Interviewer: The target is a nuclear transport factor 2 family protein from Mycobacteriales.

Target sequence: MVNWHEATALAEADGAAKLWIHLWTIECAYWQDVDFNNGSDAASFYTVTGVFDIGVPGSRMEGQEEIAAFYGRRQARGTRTTLHSVTNFMLTAWGEDWAETRSIMSLMGADGAPPCTSGVPIMTAASENHYIRSLHGWQVTKRILTPCFTDEGNLPLREINETRSENVG

Starting minibinder: MDEVIVVITSKSKHEYKLEQYVDFILTGFKEKNVDYESATWKIENGIAKIKIKGKKKKSKKQKDLKKEVKKIVKKYLKKLK

Modelled complex:
């Protein structure tokens, strides 16, 4: 984790502010695509080998194809309203061609078109994001969620197993 | 059945370098429309392995998988320093 001295040094480092804004913009655009564009471009935010792990059993997707399939199944389930809110987005480490961030993600979701009746968040999780500079620019190579709070009755688990990679990895 | 294995090592302490190598190579496969049945990868202990499995039945137009993979690996790894 990052203490006060490390946070101060990170904030004052040359290029940190520009990188932070770039990665924050990508994070916001990713969840905007998921929430308001049915995740149609979501896989493109990842490298070819990118990992998305939601942190519940059977929820690890490895590679762009599995991630795209996951979001494709969401589209097929019918109309659903989701909002992914990200806070505390912190650039924690980086080099010339790699970066790491930590944040908090809170998910509200309900079947049907908005507005939906308010409920408890389906999940609130810590997010660890790893990035590399690919041929196409900065992309996520790992997004690892660690759930802290869940509404277990509403987790979308039934389709996750169909995209699960059989790769040894 | 054709199977090609690409093995990559790096002295970097950060796993990201091997991830970058694998990503560049797999991106090359997609951009050049390499015709294979499956591509899998594994990064462990400073070694990345990419296994490309050729199709059991090839069309007459299908090129030698090993030669094509070697060409793409060479071309796309040149894009890294």
């Amino acid at each position: 984790m990052v203490n006060w001295h490390e946070a101060t040094a990170l904030a004052e480092a040359d290029g940190a502010a520009k990188l932070w804004i770039h990665l924050w913009t990508i994070e916001c655009a990713y969840w905007q695509d998921v929430d308001f564009n049915n995740g149609s471009d979501a896989a493109s935010f990842y490298t070819v080998t990118g990992v998305f792990d939601i942190g519940v059993p059977g929820s690890r997707m490895e590679g762009q194809e599995e991630i795209a399939a996951f979001y494709g199944r969401r589209q097929a389930r019918g109309t659903r309203t989701t909002l992914h809110s990200v806070t505390n987005f912190m650039l924690t480490a980086w080099g010339e061609d790699w970066a790491e961030t930590r944040s908090i993600m809170s998910l509200m979701g309900a079947d049907g078109a908005p507005p939906c009746t308010s409920g408890v968040p389906i999940m609130t999780a810590a997010s660890e994001n790893h990035y590399i500079r690919s041929l196409h620019g900065w992309q996520v190579t790992k997004r690892i969620l660690t759930p802290c709070f869940t509404d277990e009755g509403n987790l979308p688990l039934r389709e996750i197993n169909e995209t699960r990679s059989e790769n040894v990895g | 059945m054709d199977e090609v294995i690409v093995v990559i090592t790096s002295k970097s302490k950060h796993e990201y370098k091997l991830e970058q190598y694998v990503d560049f190579i797999l991106t090359g496969f997609k951009e050049k429309n390499v015709d294979y049945e499956s591509a899998t990868w594994k990064i462990e202990n400073g070694i990345a392995k990419i296994k490309i499995k050729g199709k059991k039945k090839k069309s007459k137009k299908q090129k030698d998988l090993k030669k094509e993979v070697k060409k793409i690996v060479k071309k796309y790894l040149k894009k890294l320093k």

Designer: All structures and outcomes here are model predictions, untested by experiment.

Interviewer: Is the binder's Asp23Asn mutant going to bind the target worse?

Designer: No, it is predicted to bind better, and becomes the incumbent. Asp23, in the first helix, touches target Thr47 and hydrogen-bonds to the Val48 backbone. Asn23 keeps both, reaches target Thr49 and Ile132, and hydrogen-bonds to Thr49's backbone and side chain. Its amide can donate as well as accept hydrogen bonds, which probably suits this loop. Binder Glu19 also trades a salt bridge with target Lys142 for contacts with Thr49 and Thr141.

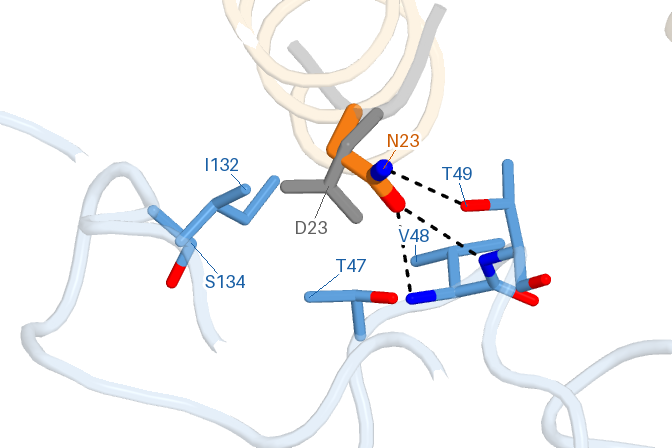
Asp23Asn beside target Thr47, Val48 and Thr49, with the old side chain gray, the new one orange and target residues blue. In every panel, a dashed line is a polar contact in that particular model; the discussion ignores those that don't recur across predictions.

Interviewer: Would Asn23Val be a gain or a loss for binding?

Designer: A predicted loss. Valine still touches target Thr47, Thr49 and Ile132, but the hydrogen bonds disappear, suggesting that filling the space is not enough. Asn23 stays.

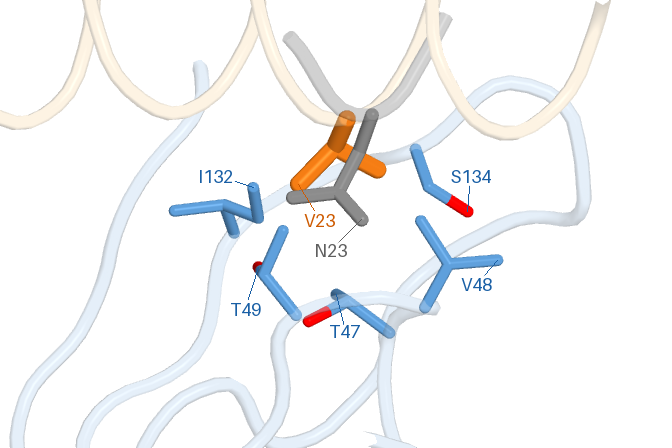
Asn23Val with target Thr47, Val48, Thr49 and Ile132.

Interviewer: Judge Leu26Asn: does binding drop?

Designer: Yes, the prediction drops sharply. Leu26, a turn further along the helix, rests against target Val48. Asparagine touches both Val48 and Thr49, but binder Glu19 and Asn23 lose their hydrogen bonds to Thr49. A polar group seems a poor replacement beside that valine.

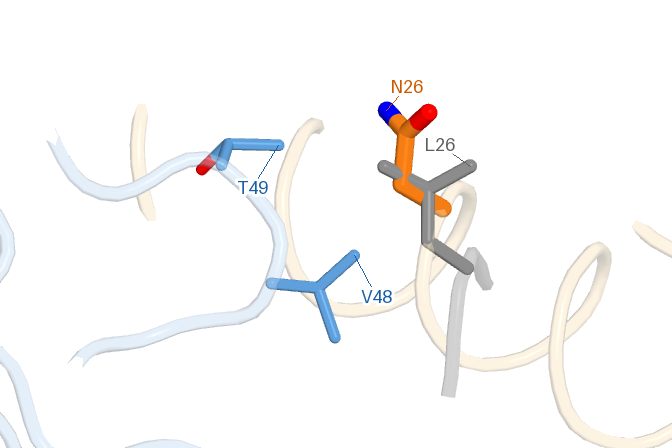
Leu26Asn with target Val48 and Thr49.

Interviewer: How would you describe the impact of Tyr16Arg, Lys17Arg, Glu31Gln and Tyr76Lys together?

Designer: Strongly negative, most likely, with no reliable binding arrangement predicted. In the incumbent, Tyr16 lies against target Trp98 and Ile132 and hydrogen-bonds to Glu100 and His130. Binder Lys17 forms a salt bridge with target Asp97, Glu31 hydrogen-bonds to target His136, and Tyr76, in the second helix, meets target Leu135. Losing the aromatic rings may matter, but no substitution can be singled out.

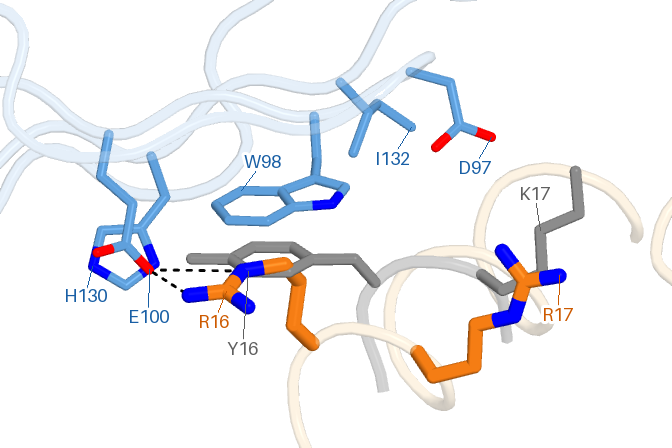
Tyr16Arg and Lys17Arg with target Asp97, Trp98, Glu100, His130 and Ile132.

Interviewer: Would Leu26Val bind less well than the incumbent?

Designer: Yes, far less well in the model. Valine still touches target Val48, but binder Lys30 and Glu31 lose their hydrogen bonds to target Gln64 and His136. Taken with the asparagine result, this suggests that leucine's length and shape help seat the helix, and hydrophobicity alone is insufficient.

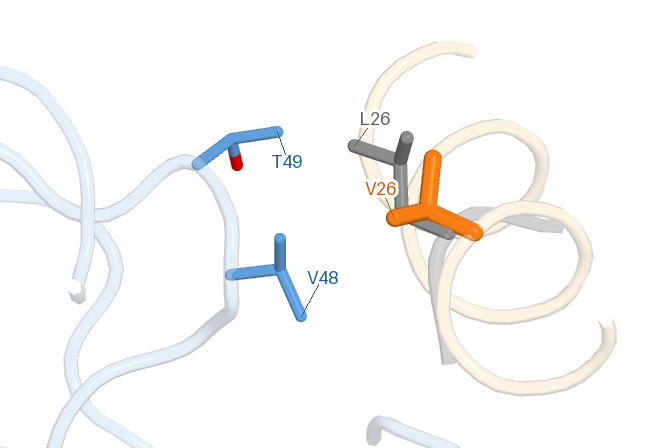
Leu26Val with target Val48 and Thr49.

Interviewer: Is a mutant with Glu19Arg, Asn23Thr, Leu26Val and Lys79Glu going to bind worse?

Designer: Yes, much worse by prediction, and its placement on the target is uncertain. It alters Glu19 and Asn23, both hydrogen-bonded to target Thr49, and reverses the charge of Lys79, which lies against target Leu135. Leu26Val is already costly alone, so this says little about the others.

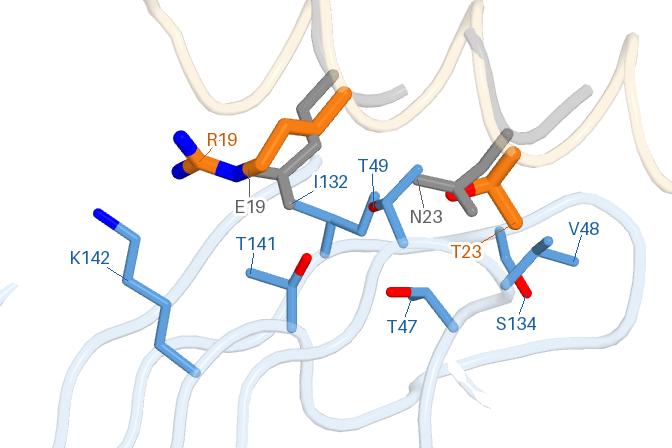
Asn23Thr and Glu19Arg, overlaid on the earlier design's pose, with target Thr47, Thr49, Ile132 and Thr141.

Interviewer: Would Glu31Lys, Lys42Ile, Ser59Val and Lys66Leu together be a gain or a loss?

Designer: An expected loss. Glu31 hydrogen-bonds to target His136, whereas lysine only grazes it. The other positions, in a strand, a loop and the second helix, make no lasting target contact before or after. The lost bond is a plausible cause, though effects on the binder's fold cannot be excluded.

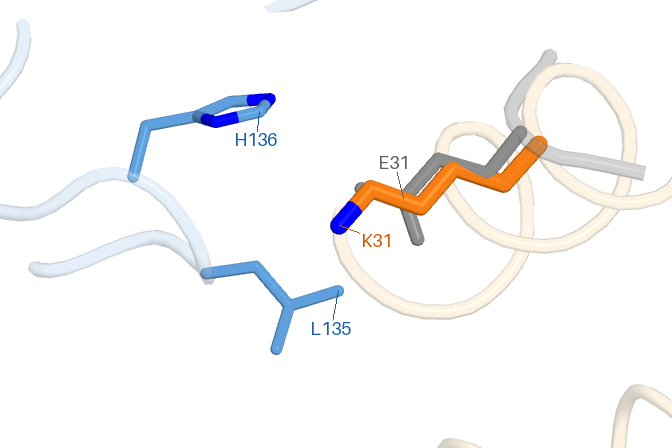
Glu31Lys with target Leu135 and His136.

Interviewer: Judge His14Asn, Glu19Ile, Ala48Gly and Gln62Asn together: does binding drop?

Designer: No, predicted binding climbs, and this becomes the incumbent with all four carried forward. Ile19 gives up glutamate's hydrogen bonds to target Thr49 and Thr141 but stays against Ile132, which binder Gln20 now touches too. Loop residue 14 largely lets go of target Trp98, and binder positions 48 and 62 have no persistent target contact. Placing a hydrophobic side chain beside Ile132 may help, but no mutant isolates that effect.

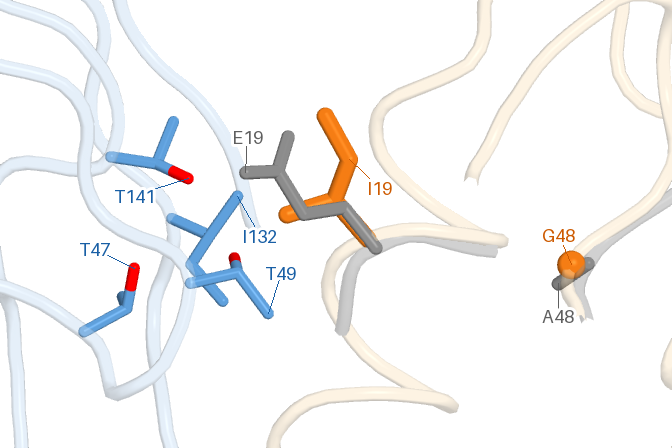
Glu19Ile and Ala48Gly with target Thr47, Thr49, Ile132 and Thr141.

Interviewer: What is the impact of Lys17Val, Ile19Lys, Asn23Leu and Lys79Ser?

Designer: Very negative, most likely, and no dependable complex emerges. Valine cannot form the salt bridge to target Asp97, leucine cannot supply Asn23's side-chain hydrogen bonds, and Lys19 brings a charge to the position facing target Ile132. Ser79 also has less reach toward target Leu135. Any of these could contribute.

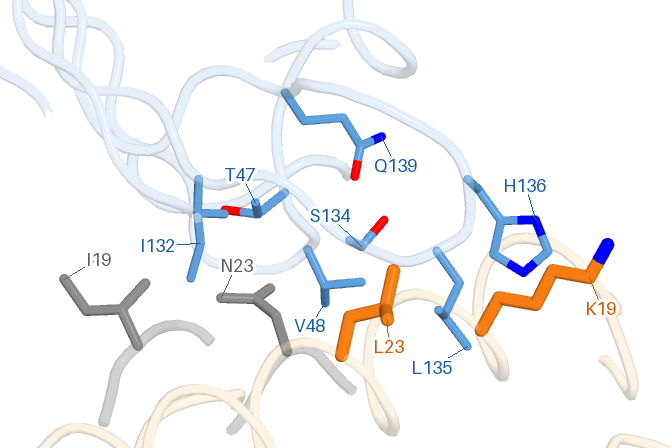
Asn23Leu and Ile19Lys with target Thr47, Val48 and Ile132.

Interviewer: Would Tyr16Glu, Gln20Asn, Glu31Met and Tyr76His together bind less well than the incumbent?

Designer: Yes, far less well is the prediction, with no trustworthy docking. Gln20 touches target Asp97 and Ile132 and hydrogen-bonds to the Arg133 backbone, which the shorter asparagine might not reach. Glu16 could be repelled by target Glu100, and the contacts with target His136 and Leu135 are also at risk. The causes cannot be separated.

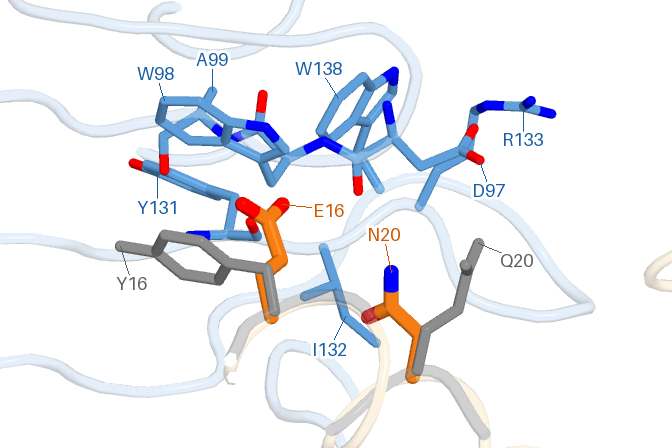
Tyr16Glu and Gln20Asn, overlaid on the earlier design's pose, with target Asp97, Trp98, Ile132 and Arg133.

Interviewer: Is Trp41Gln going to bind worse?

Designer: Yes, it is computed to be much worse. From the binder's second strand, Trp41 covers target Val48, Thr49 and Gly63, while glutamine retains only Thr49. The broad indole ring probably spans a surface that a slim polar side chain cannot.

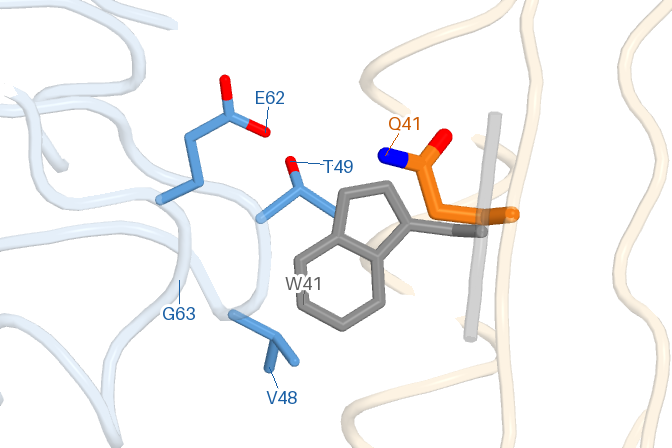
Trp41Gln with target Val48, Thr49, Glu62 and Gly63.

Interviewer: Would Tyr16His, Phe24Met, Leu26Gly and Tyr76Phe be a gain or a loss?

Designer: A large predicted loss, with no convincing placement. Phe24 normally lies against target Ser134 and Leu135, so this changes the side chains facing that loop along with those facing target Trp98 and Val48. Glycine removes the leucine side chain altogether and tends to destabilize helices, making it a suspect, though it is not isolated here.

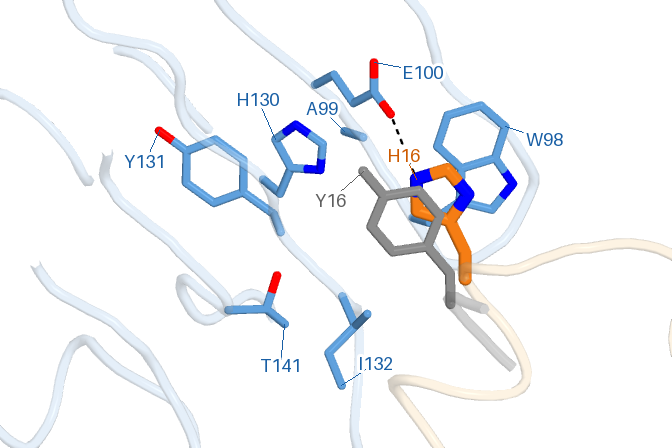
Tyr16His with target Trp98, Glu100, His130 and Ile132.

Interviewer: Judge Lys61Asn: does binding drop?

Designer: No, it holds about steady in the model. Neither side chain at this loop position keeps contact with the target, which fits the lack of effect. The incumbent retains Lys61.

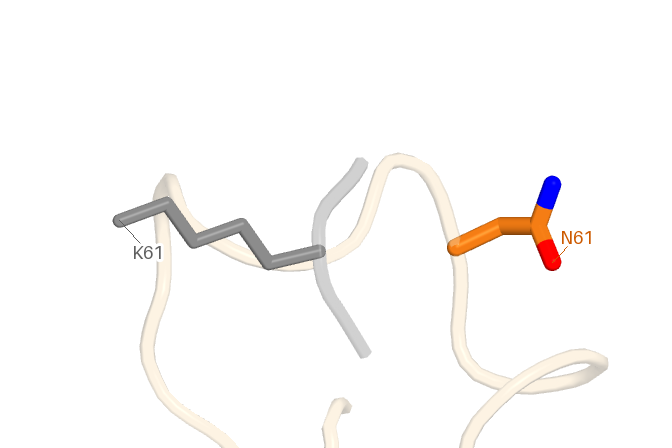
Lys61Asn, with the old binder overlaid on the new pose and no target residue near enough to draw.

Interviewer: How would you describe the impact of Phe29Leu?

Designer: Strongly negative, most likely. Neither residue has a sustained target contact, and binder Gln20 merely shifts from resting against target Asp97 to hydrogen-bonding with it. The contacts do not explain the loss. Perhaps Phe29 supports the first helix from within the binder.

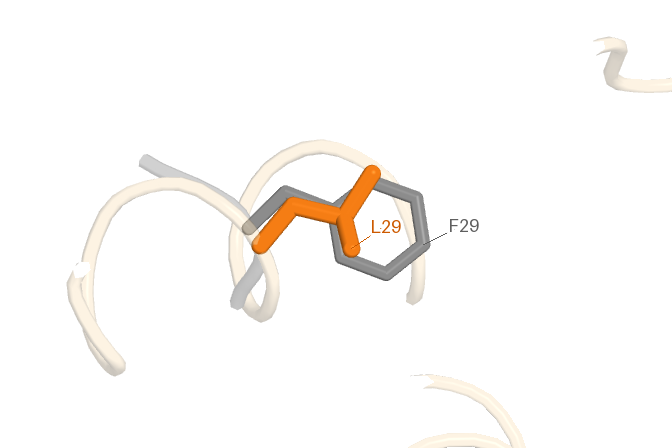
Phe29Leu, with no target residue near enough to draw.

Interviewer: Would Phe24Gln bind less well than the incumbent?

Designer: Yes, less well by prediction. The ring sits against target Ser134 and Leu135, while glutamine makes no stable contact. That leucine appears to favor a broad nonpolar partner.

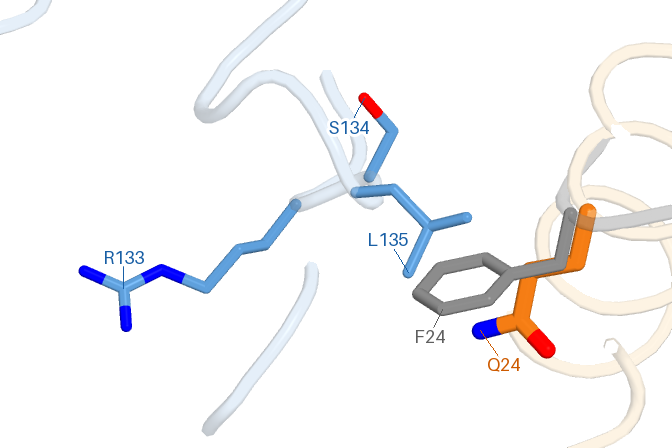
Phe24Gln with target Arg133, Ser134 and Leu135.

Interviewer: Is a mutant with Phe24Ile, Leu26Met, Thr27Trp and Lys79Glu going to bind worse?

Designer: Yes, far worse in the model. Ile24 keeps target Leu135 but loses Ser134, Met26 keeps target Val48, and Glu79 scarcely reaches Leu135. Trp27 meets target Val48 and His136, which threonine only brushes, yet binder Asn23 loses its hydrogen bonds to target Thr49. The added bulk may displace the helix, although the other substitutions could also be responsible.

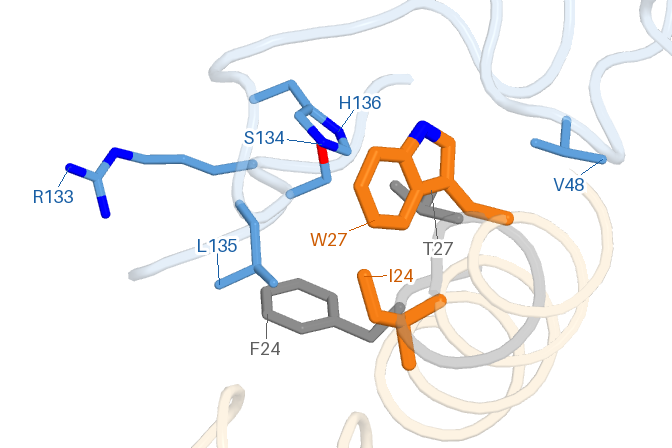
Phe24Ile and Thr27Trp with target Val48, Ser134, Leu135 and His136.

Interviewer: Would Tyr16Ala, Phe24Ile, Glu31Tyr and Tyr76Phe be a gain or a loss?

Designer: A heavy predicted loss, and the bound arrangement is unresolved. Alanine strips away the ring facing target Trp98 and the hydroxyl that bonds to Glu100 and His130. That could be costly, but the binder's partners for target Leu135 and His136 change at the same time.

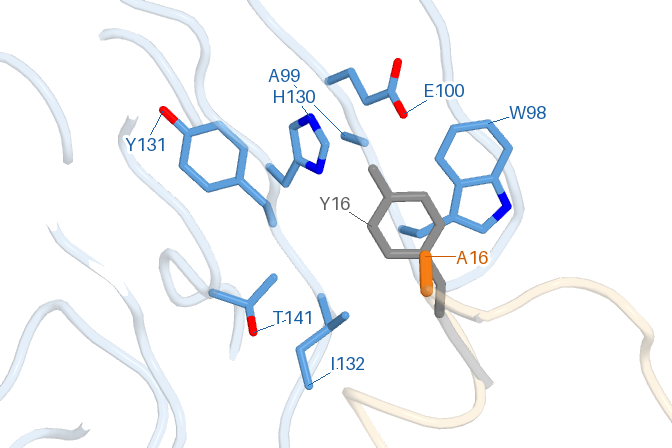
Tyr16Ala, overlaid on the earlier design's pose, with target Trp98, Glu100, His130 and Ile132.

Interviewer: Judge Asn14Leu, Tyr16Trp, Asn23Ser and Leu26Phe together: does binding drop?

Designer: Yes, predicted binding drops steeply. Trp16 touches target Asp97, Trp98 and Ile132 but loses tyrosine's hydrogen bonds. Ser23 retains only its contact with target Thr47, Phe26 still meets Val48, and Leu14 has no regular target contact. Binder Lys17, Ile19 and Lys30 also lose their respective links to target Asp97, Ile132 and Gln64. The larger rings apparently cannot make up for the missing polar contacts, though the blame cannot be apportioned.

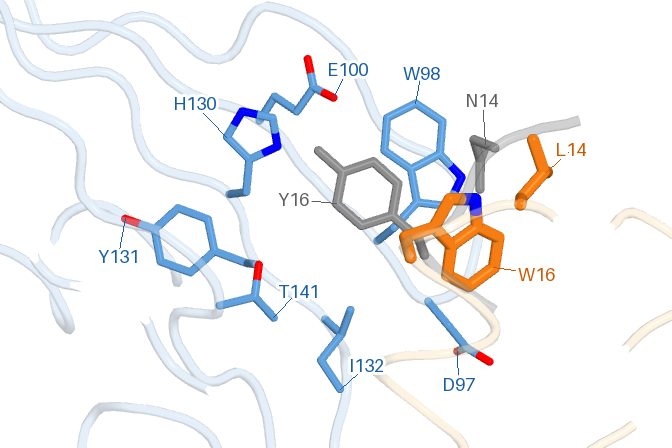
Tyr16Trp and Asn14Leu with target Asp97, Trp98, Glu100, His130 and Ile132.

Interviewer: Which design is best overall?

Designer: The one combining Asp23Asn with His14Asn, Glu19Ile, Ala48Gly and Gln62Asn. It is predicted to bind far better than the starting design, and its interface is modelled with confidence.

Its sequence is: MDEVIVVITSKSKNEYKLIQYVNFILTGFKEKNVDYESATWKIENGIGKIKIKGKKKKSKKNKDLKKEVKKIVKKYLKKLK

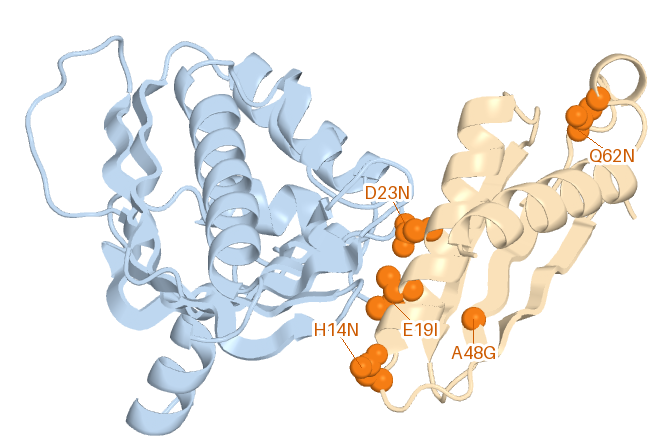
The final complex, with the target pale blue, the binder pale orange and side chains that differ from the start as orange spheres.

Interviewer: What does this target want from a binder?

Designer: The predictions favor a first helix that combines precise hydrogen bonding with well-fitted nonpolar contacts. Single substitutions give the clearest evidence: an amide at binder position 23 to bond with target Val48 and Thr49, leucine at 26 against Val48, a broad aromatic at 24 against Ser134 and Leu135, and tryptophan at 41, on the strand, across Val48, Thr49 and Gly63. They also favor keeping Phe29, despite its lack of target contact.

Support for the rest is less direct. Binder Tyr16 offers a ring to target Trp98 and a hydroxyl to Glu100 and His130, while binder Ile19 and Gln20 meet target Ile132. Binder Lys17, Lys30 and Glu31 provide polar links to target Asp97, Gln64 and His136, respectively, and binder Tyr76 and Lys79 flank target Leu135.

The predictions argue against giving up the hydrogen bonds at binder position 23, shortening Leu26, putting polar side chains at 24, 26 or 41, and replacing several interface residues at once.